# A minibinder against glucosamine-phosphate N-acetyltransferase

Polar surfaces are awkward to bind, because a hydrogen bond across the interface usually replaces one already made with water. This site on glucosamine-phosphate N-acetyltransferase from Klosneuvirinae posed that problem, with amides and a carboxylate scattered among aromatic rings and glycines.

The target sequence: MSVYTVSELQKSDYYHGFLQLLEQLTTVCANEITYQAFSDQFDKFKSKVFVVKENGQVIGTAALLVEEKFIHKLASVGHIEDVVVSQEYRDKGIGKLLINHCVEYAKNNGCYKVILNCAEKNIEFYKKCGFTNKNVEMSIYLH

The starting binder, 79 residues long: MTLEELKKELKKVKIKYEINPKRLKFLAPAIEQLEKEGADPDLIDELKKNYEFVKKKIRRYAKEIETLEAQVAAAEAAQ

Computed backbone of the complex, before any changes:
């Protein structure tokens, strides 16, 4: 049974290992990001960023963007991004807890669907969260 | 444990080990800067406790790696 609670990212989480957690997912260069740079980015952020903490440390996170549209009678689409659970806390249900929270938030905020992209190795995880494999991601990297 | 199981466990512990020095690299200068600024003493105390906890985790993982490496070597020699 999970004892973990989901909350929204706060600026003080700069000190609670949030950027270091994201480094387990991809390139962040957390040691080069000042508090002011983080705070400025936080203030620009359109997405909701959800976190799970234990012992004052961020151990899991997921971001959700609610994209307003004109289609489907002015409904929205939820986009899940940047999902990571610390390698120290894997297999404790934290990933599913974060994804379920994002889906419930999206449902309560006018979304008719929630979408994401994931690596092939994570497809089974998201299927267990109720997602179906639908399309492929296409990308162009801009330097 | 089988050799394959020992190798899998060793790999897992090495990953857990490698995350923690990055946390210390961040915490040390962050604590110093907050002290210079006269920031919230409860935040500073929290981060100092986290710093010590992370140091203890690094030592624990290093010991687990040493033990697992010895077990892998022994299992390989027995084949």
């Amino acid at each position: 049974m999970s004892v973990y609670t989901v909350s929204e990212l706060q600026k003080s989480d700069y000190y609670h290992g949030f950027l270091q957690l994201l480094e387990q997912l991809t390139t962040v260069c957390a040691n080069e990001i000042t508090y002011q740079a983080f705070s400025d980015q936080f203030d620009k952020f359109k997405s909701k960023v959800f976190v799970v903490k234990e012992n004052g440390q961020v151990i899991g996170t997921a971001a959700l963007l609610v994209e307003e549209k004109f289609i489907h009678k002015l409904a929205s689409v939820g986009h899940i991004e940047d999902v990571v659970v610390s390698q120290e806390y894997r297999d404790k249900g934290i990933g599913k807890l974060l994804i379920n929270h994002c889906v419930e938030y999206a449902k309560n905020n006018g979304c008719y669907k929630v979408i994401l992209n994931c690596a092939e190795k994570n497809i089974e995880f998201y299927k267990k969260c109720g997602f179906t494999n639908k399309n492929v991601e296409m990308s162009i990297y801009l330097h | 444990m089988t050799l394959e199981e020992l190798k899998k466990e060793l790999k897992k512990v090495k990953i857990k080990y490698e995350i923690n020095p990055k946390r210390l690299k961040f915490l040390a200068p962050a604590i110093e800067q907050l002290e210079k600024e006269g920031a919230d003493p409860d935040l500073i105390d929290e981060l100092k406790k986290n710093y010590e906890f992370v140091k203890k985790k690094i030592r624990r993982y290093a010991k687990e790696i040493e033990t697992l490496e010895a077990q892998v070597a022994a299992a390989e020699a027995a084949q």

Every structure here was predicted and every judgment of binding was inferred from those models, with nothing measured.

In the starting model, binder Ala30 and Leu34 on helix 1 joined Leu43 and Leu47 on helix 2 around target Tyr15. Nearby, binder Arg23 and Phe26 met target Gln20. A second patch centred on target Glu88, contacted by binder Lys16, Asn20, Lys57 and Tyr61.

## The helices behind the interface

The binder was first altered by p.Val13Thr + p.Asp42Asn + p.Phe53Ile + p.Arg59Pro. Its predicted grip on the target was thereby tightened. None of these positions touched the target consistently before or after, and binder Ile19 lost its packing against target Gln87, so the contacts did not explain the gain. All four mutations were carried forward in the best design so far.

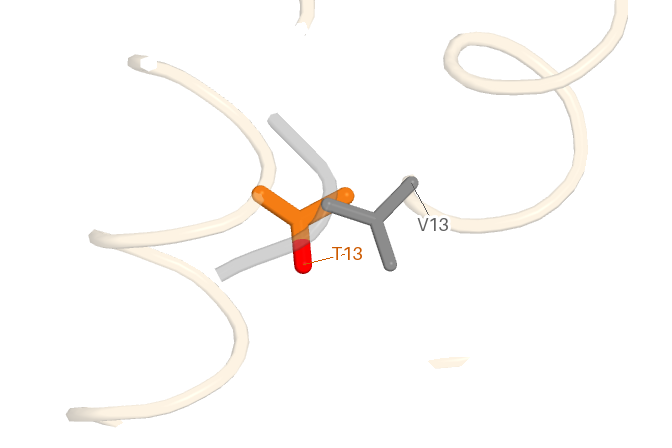
The site of p.Val13Thr, old side chain gray and new one orange, with no target residue (blue in close-ups) near enough to draw. In every panel, a dashed line is a polar contact in that particular model; the text goes by what most predictions agree on, which may be fewer bonds.

## The Tyr15, Gln20 and Glu88 surfaces of the target

The prediction for p.Lys12Arg + p.Arg23Met + p.Pro29Gly + p.Lys56Ala read as a probably neutral change, and it was not kept. Binder Arg23 had hydrogen-bonded to target Gln20, Gln57 and the Tyr15 backbone, whereas methionine simply lay against Gly17 and Gln20. New contacts from binder Asn50 to target Gly56 and binder Ile53 to target Asn55 may have compensated.

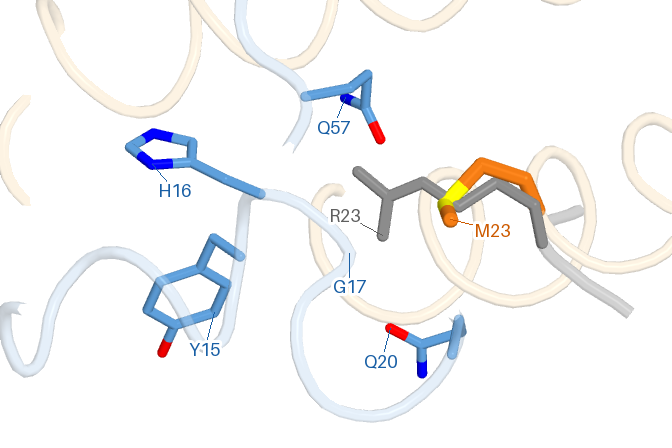
The p.Arg23Met mutation beside target Tyr15, Gly17, Gln20 and Gln57.

When p.Lys16Glu + p.Phe26Glu + p.Leu47Met + p.Asn50Gln was introduced, the computed verdict was severe impairment. No reliable complex emerged. Binder Lys16 had rested against target Gln87 and Glu88, and binder Phe26 against target Tyr14 and Gln20, so charge repulsion and the loss of aromatic packing were both plausible causes.

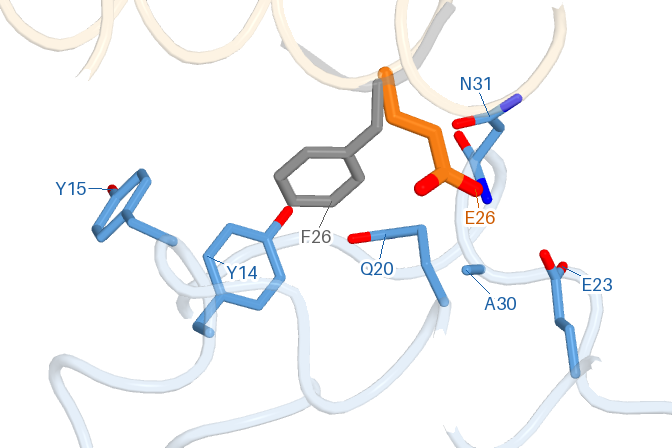
The p.Phe26Glu mutation, laid onto the earlier pose, near target Tyr14, Tyr15 and Gln20.

Altering the binder by p.Lys12Thr + p.Ile15Thr + p.Glu46Asp + p.Asn50Leu greatly loosened its modelled grip. Binder Asp46, a methylene shorter than glutamate, no longer hydrogen-bonded to target His16, and binder Arg23 lost its bond to target Gln20. Binder Thr15 and Leu50 kept their predecessors' partners, which made the missing polar contacts reasonable suspects.

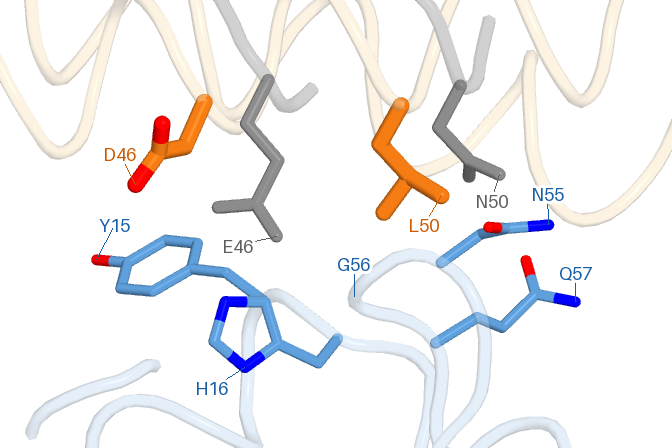
The p.Asn50Leu and p.Glu46Asp mutations with target His16, Gly56 and Gln57.

For p.Lys25Glu + p.Glu46Asp + p.Leu47Arg + p.Tyr61Glu, the forecast was a much worse binder. The mutant could not be placed with confidence. It put a charge where binder Leu47 had packed against target Tyr15, and an acid where binder Tyr61 had hydrogen-bonded to target Glu88. Either could have been costly.

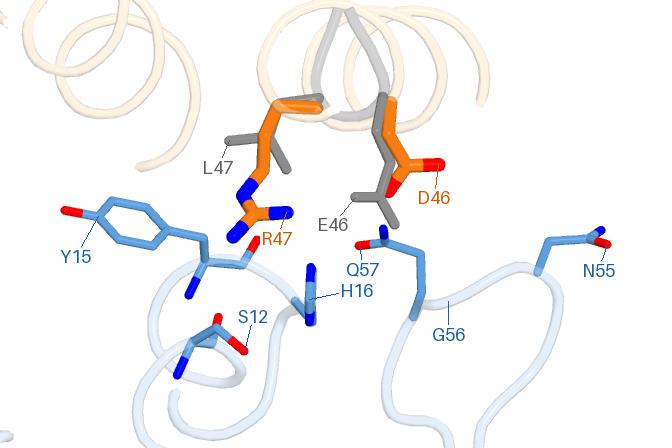
The p.Leu47Arg and p.Glu46Asp mutations, superposed on the earlier pose, near target Tyr15 and His16.

With p.Lys12Ala + p.Leu34Phe + p.Leu43Val + p.Lys57Ser introduced, the predicted verdict was a large impairment. The binding geometry became uncertain. Serine could not replace the salt bridge from binder Lys57 to target Glu88, and enlarging one leucine while shortening another may have spoiled the fit around target Tyr15.

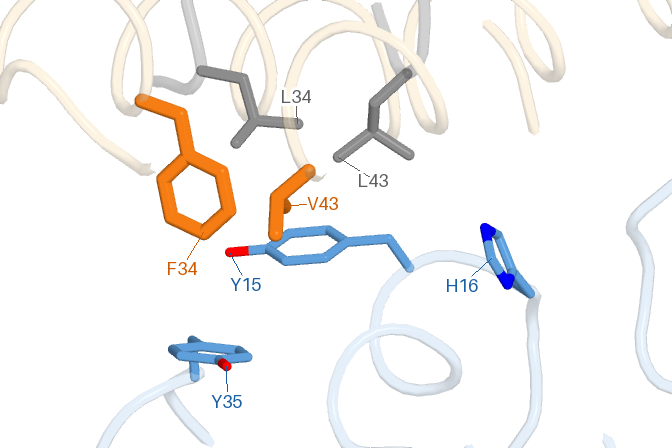
The p.Leu34Phe and p.Leu43Val mutations beside target Tyr15, His16 and Tyr35.

## Binder position 23 and its surroundings

The binder was altered by p.Arg23Met + p.Lys25Ala + p.Pro29Gly + p.Ala39Gly. Its expected grip stayed about as it was, and the best design so far stood. Methionine again traded arginine's hydrogen bonds for packing against target Gly17 and Gln20, while helix 2 again picked up target Asn55 and Gly56. Binder Lys25 had only grazed target Asn31, so alanine gave up little there.

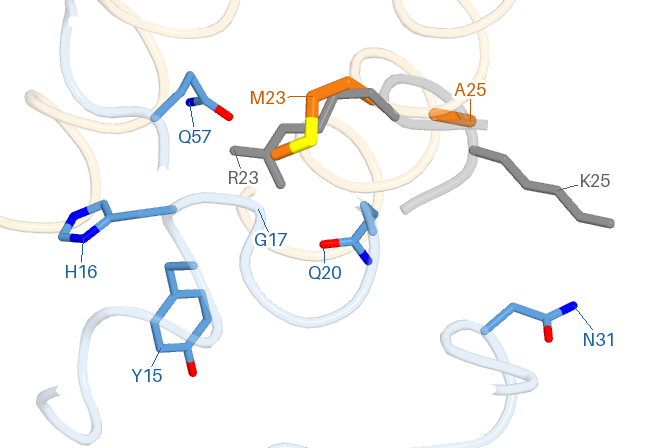
The p.Arg23Met and p.Lys25Ala mutations with target Gly17, Gln20 and Asn31.

The prediction for p.Lys11Glu + p.Lys12Arg + p.Arg23Glu + p.Leu24Lys read as a much poorer binder. Binder Arg12 gained a salt bridge to target Asp91, but binder Glu23 retained only a hydrogen bond to target Gln57. Positions 11 and 24 had no persistent target contact, although replacing leucine with lysine might have disturbed the binder's own packing.

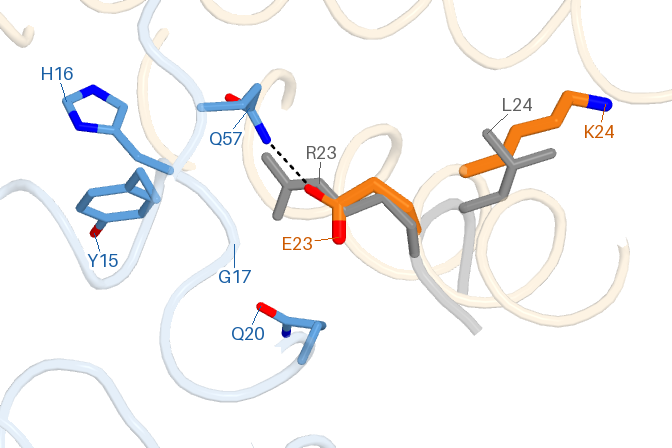
The p.Arg23Glu and p.Leu24Lys mutations near target Tyr15, Gln20 and Gln57.

When p.Phe26Asn + p.Ala30Ser + p.Lys57Arg went in, binding was computed to be badly impaired. No dependable pose was found. Polar side chains replaced the nonpolar ones that had met target Tyr14, Gln20 and Tyr15, probably weakening that packing. Arginine preserved the charge facing target Glu88, though not necessarily the geometry.

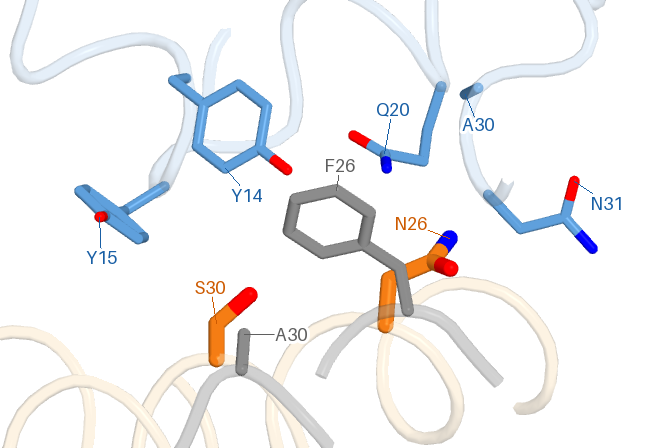
The p.Phe26Asn and p.Ala30Ser mutations beside target Tyr14, Tyr15 and Gln20.

Changing the binder by p.Arg23Asp + p.Lys25Asn + p.Asn50Met left its predicted grip about the same, and the mutant was set aside. Like glutamate, binder Asp23 bonded only to target Gln57, so an acid there was not necessarily ruinous. Binder Met50 spread across target His16, Gly56 and Gln57, where asparagine had touched only Gln57. This and added packing elsewhere may have offset the losses, which included binder Leu43's contact with target Tyr15.

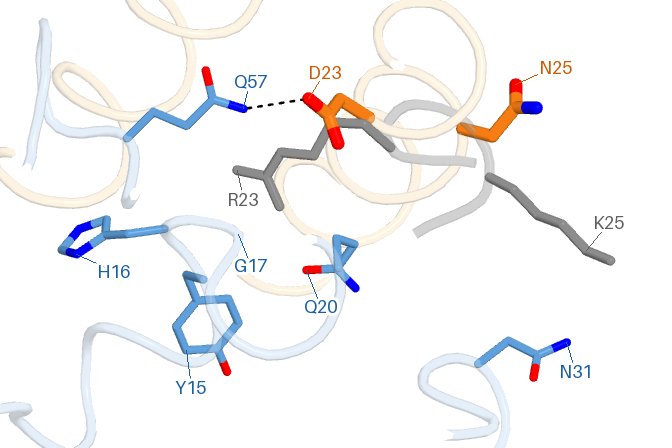
The p.Arg23Asp and p.Lys25Asn mutations with target Gln20, Asn31 and Gln57.

For p.Lys22Ala + p.Arg23Lys + p.Asn50Leu, the models indicated a far weaker binder. Binder Lys23 still reached target Gln20 and Gln57 but hydrogen-bonded only to the latter, and binder Leu43 left target Tyr15. Comparable losses had been tolerated before, so they were an incomplete explanation. Binder Leu50, still against target Gln57, had now appeared in two poor mutants, though never alone.

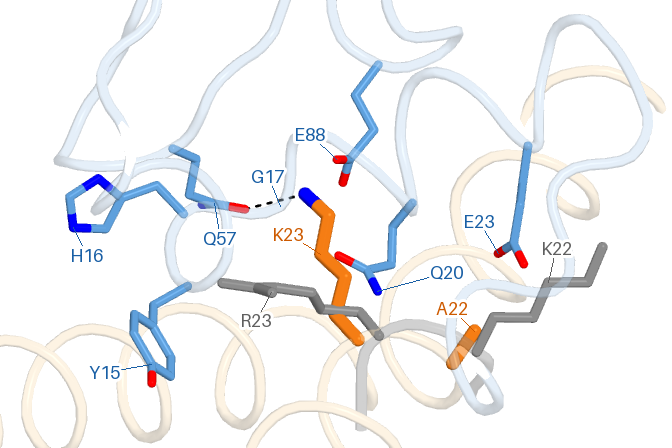
The p.Arg23Lys and p.Lys22Ala mutations near target Gln20, Glu23 and Gln57.

Once p.Lys16His + p.Ile19Ser + p.Arg23Asn was introduced, the modelled verdict was heavy impairment. The complex was too uncertain to assign contacts. Binder Lys16 had reached target Gln87 and Glu88, Ile19 target Gln24, and Arg23 the surface around target Gln20. Shortening all three plausibly took too much from this face of helix 1.

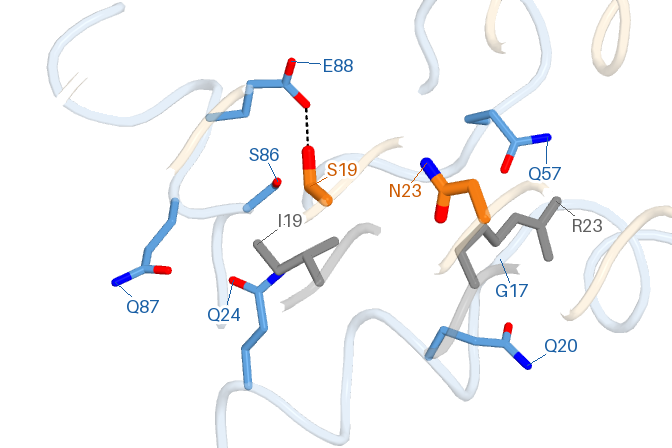
The p.Arg23Asn and p.Ile19Ser mutations with target Gln20, Gln24 and Glu88.

## The packing faces of both helices

The binder was altered by p.Ile19Tyr + p.Ala30Trp + p.Leu34Met. Its computed grip was thereby much loosened, with no convincing docked arrangement. Binder Ile19 had sat against target Gln24, and binder Ala30 and Leu34 against target Tyr15. The large new rings may simply have lacked room.

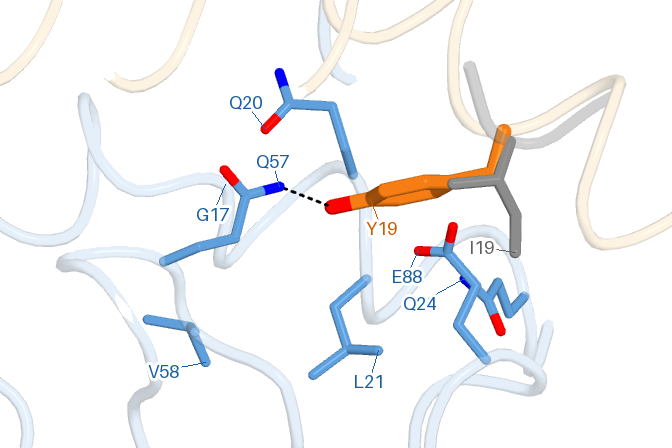
The p.Ile19Tyr mutation among target Gln20, Leu21, Gln24 and Glu88.

The forecast for p.Lys16Ile + p.Lys22Arg + p.Phe26Leu + p.Leu34Met was a far worse binder. Its placement was unresolved. Leucine kept binder position 26 hydrophobic but lacked the flat ring that had met target Tyr14 and Gln20, while isoleucine removed a positive charge near target Glu88. Their effects could not be separated from those of the other mutations.

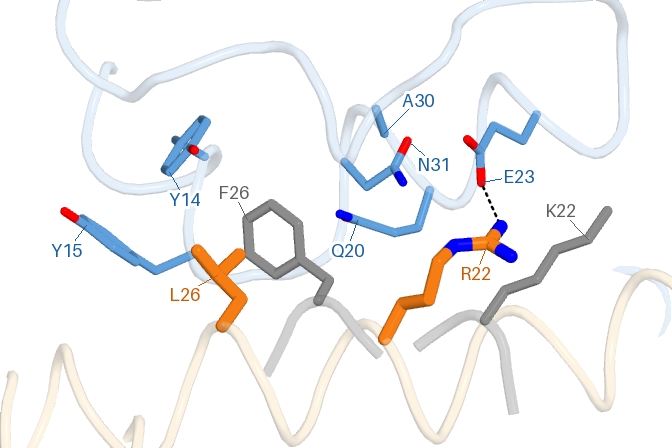
The p.Phe26Leu and p.Lys22Arg mutations beside target Tyr14, Gln20 and Glu23.

When p.Lys22Gln + p.Lys25Glu + p.Leu43Ile + p.Asn50Gln was introduced, the predicted verdict was impairment. Binder positions 22, 25 and 50 kept their contacts, but Ile43 no longer held against target Tyr15, and binder Glu46 lost its hydrogen bond to target His16. Isoleucine branches nearer the backbone than leucine, which may have changed the local fit.

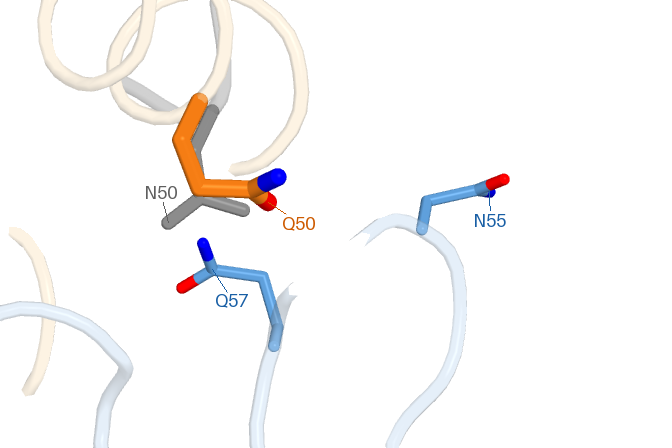
The p.Asn50Gln mutation with target Asn55 and Gln57.

The binder was altered by p.Arg23Phe + p.Lys25Ala + p.Ala39Gly. Its predicted grip was thereby tightened, and this became the best design so far. In place of arginine's hydrogen bonds, binder Phe23 packed against target His16, Gly17 and Gln57. Glycine leaves the backbone accessible, which could suit a flat ring.

Binder Ile19, Asn50 and Ile53 gained packing against target Gln87, Gly56 and Asn55, respectively, while binder Lys16 left Gln87. Binder Ala25 and Gly39 made no lasting contact and had appeared in a neutral mutant. That pointed toward phenylalanine without isolating it, since the earlier mutant also carried p.Pro29Gly.

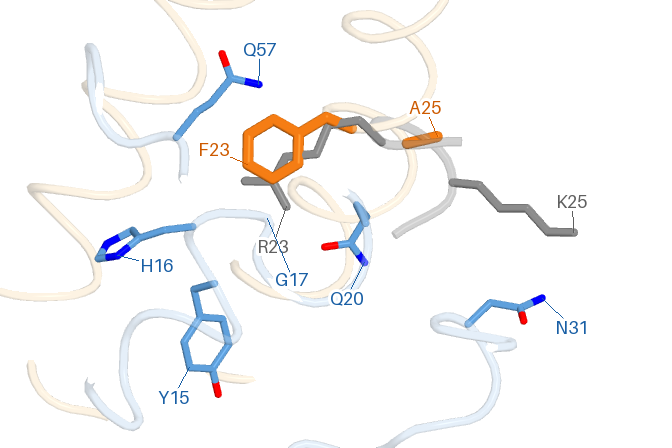
The p.Arg23Phe and p.Lys25Ala mutations near target His16, Gly17, Asn31 and Gln57.

## Around target Gln57

For p.Ile15Val + p.Phe23Met + p.Leu47Gln, made on this new background, the prediction was a much worse binder. Binder Met23 touched target Gly17 and Gln20 but lacked the ring's contacts with His16 and Gln57. Binder Gln47 stayed against target Tyr15 and added hydrogen bonds to target Gln57 and the Gly56 backbone, while binder Val54 and Lys57 lost Gln57. The new bonds perhaps failed to repay those losses and the cost of desolvating an amide.

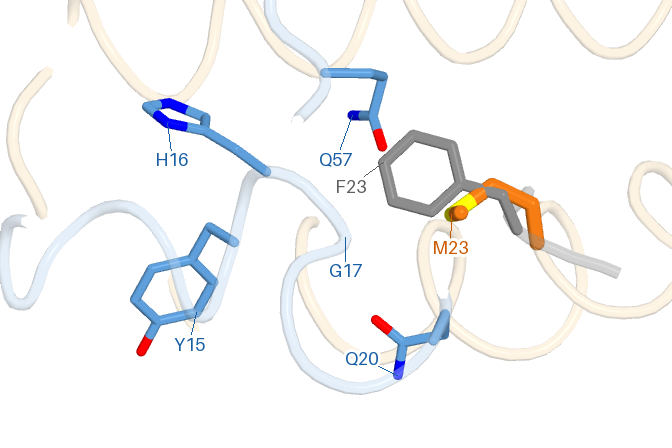
The p.Phe23Met mutation with target His16, Gly17, Gln20 and Gln57.

With p.Ile15Pro + p.Ala30Pro + p.Ile53Leu + p.Lys57Arg introduced, the computed verdict was severe impairment. No trustworthy pose remained. Proline cannot donate a helical hydrogen bond, so helix 1 may have distorted where it had met target Gln87 and Tyr15. Arginine might also have fitted poorly where binder Lys57 had linked target Gln57, Glu88 and Tyr89.

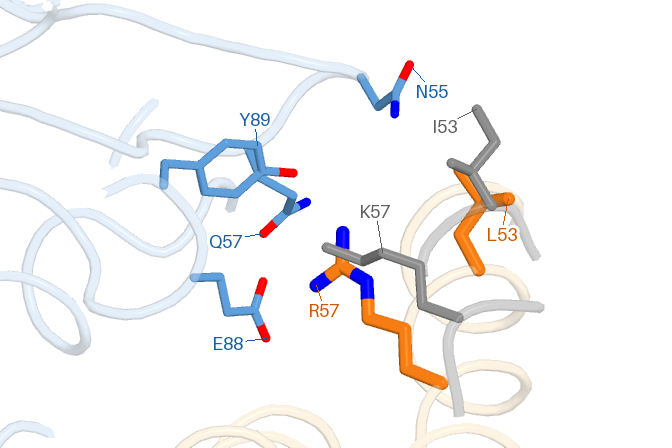
The p.Lys57Arg and p.Ile53Leu mutations beside target Asn55, Gln57, Glu88 and Tyr89.

## The whole interface

The best design overall carried p.Val13Thr + p.Arg23Phe + p.Lys25Ala + p.Ala39Gly + p.Asp42Asn + p.Phe53Ile + p.Arg59Pro. It was predicted to bind better than the start, through a confidently modelled interface.

Its sequence: MTLEELKKELKKTKIKYEINPKFLAFLAPAIEQLEKEGGDPNLIDELKKNYEIVKKKIPRYAKEIETLEAQVAAAEAAQ

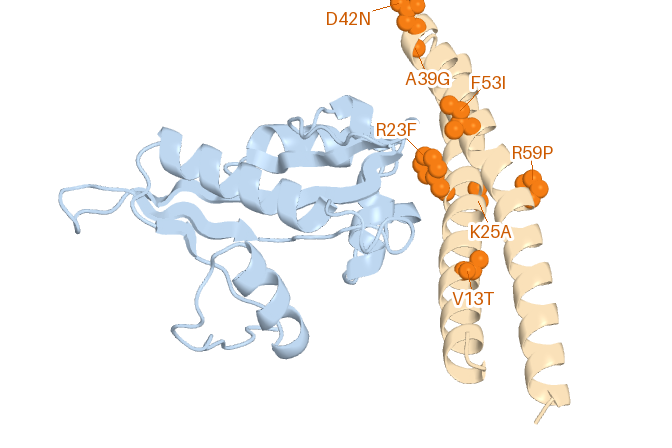
The final complex, target pale blue and binder pale orange, with side chains that differ from the start as orange spheres.

The predictions favored a nonpolar cradle for target Tyr15, built from an aromatic ring at binder position 26, a small alanine at 30 and leucines at 34, 43 and 47. Beside it, they favored phenylalanine at binder position 23 over target His16, Gly17 and Gln57, and Glu46, long enough to hydrogen-bond to target His16. Binder Asn50, Ile53 and Val54 covered target Asn55 to Gln57.

Around target Glu88, they favored lysines at binder positions 16 and 57 and hydrogen-bond donors at 20 and 61, with binder Ile15 and Ile19 against target Gln87.

Because mutations came in groups, individual warnings remained inferences. The models disfavored mutants with acids facing target Glu88, polar or oversized residues in the cradle, or prolines at helical contact positions, and an extra hydrogen bond or salt bridge was no guarantee of better predicted binding.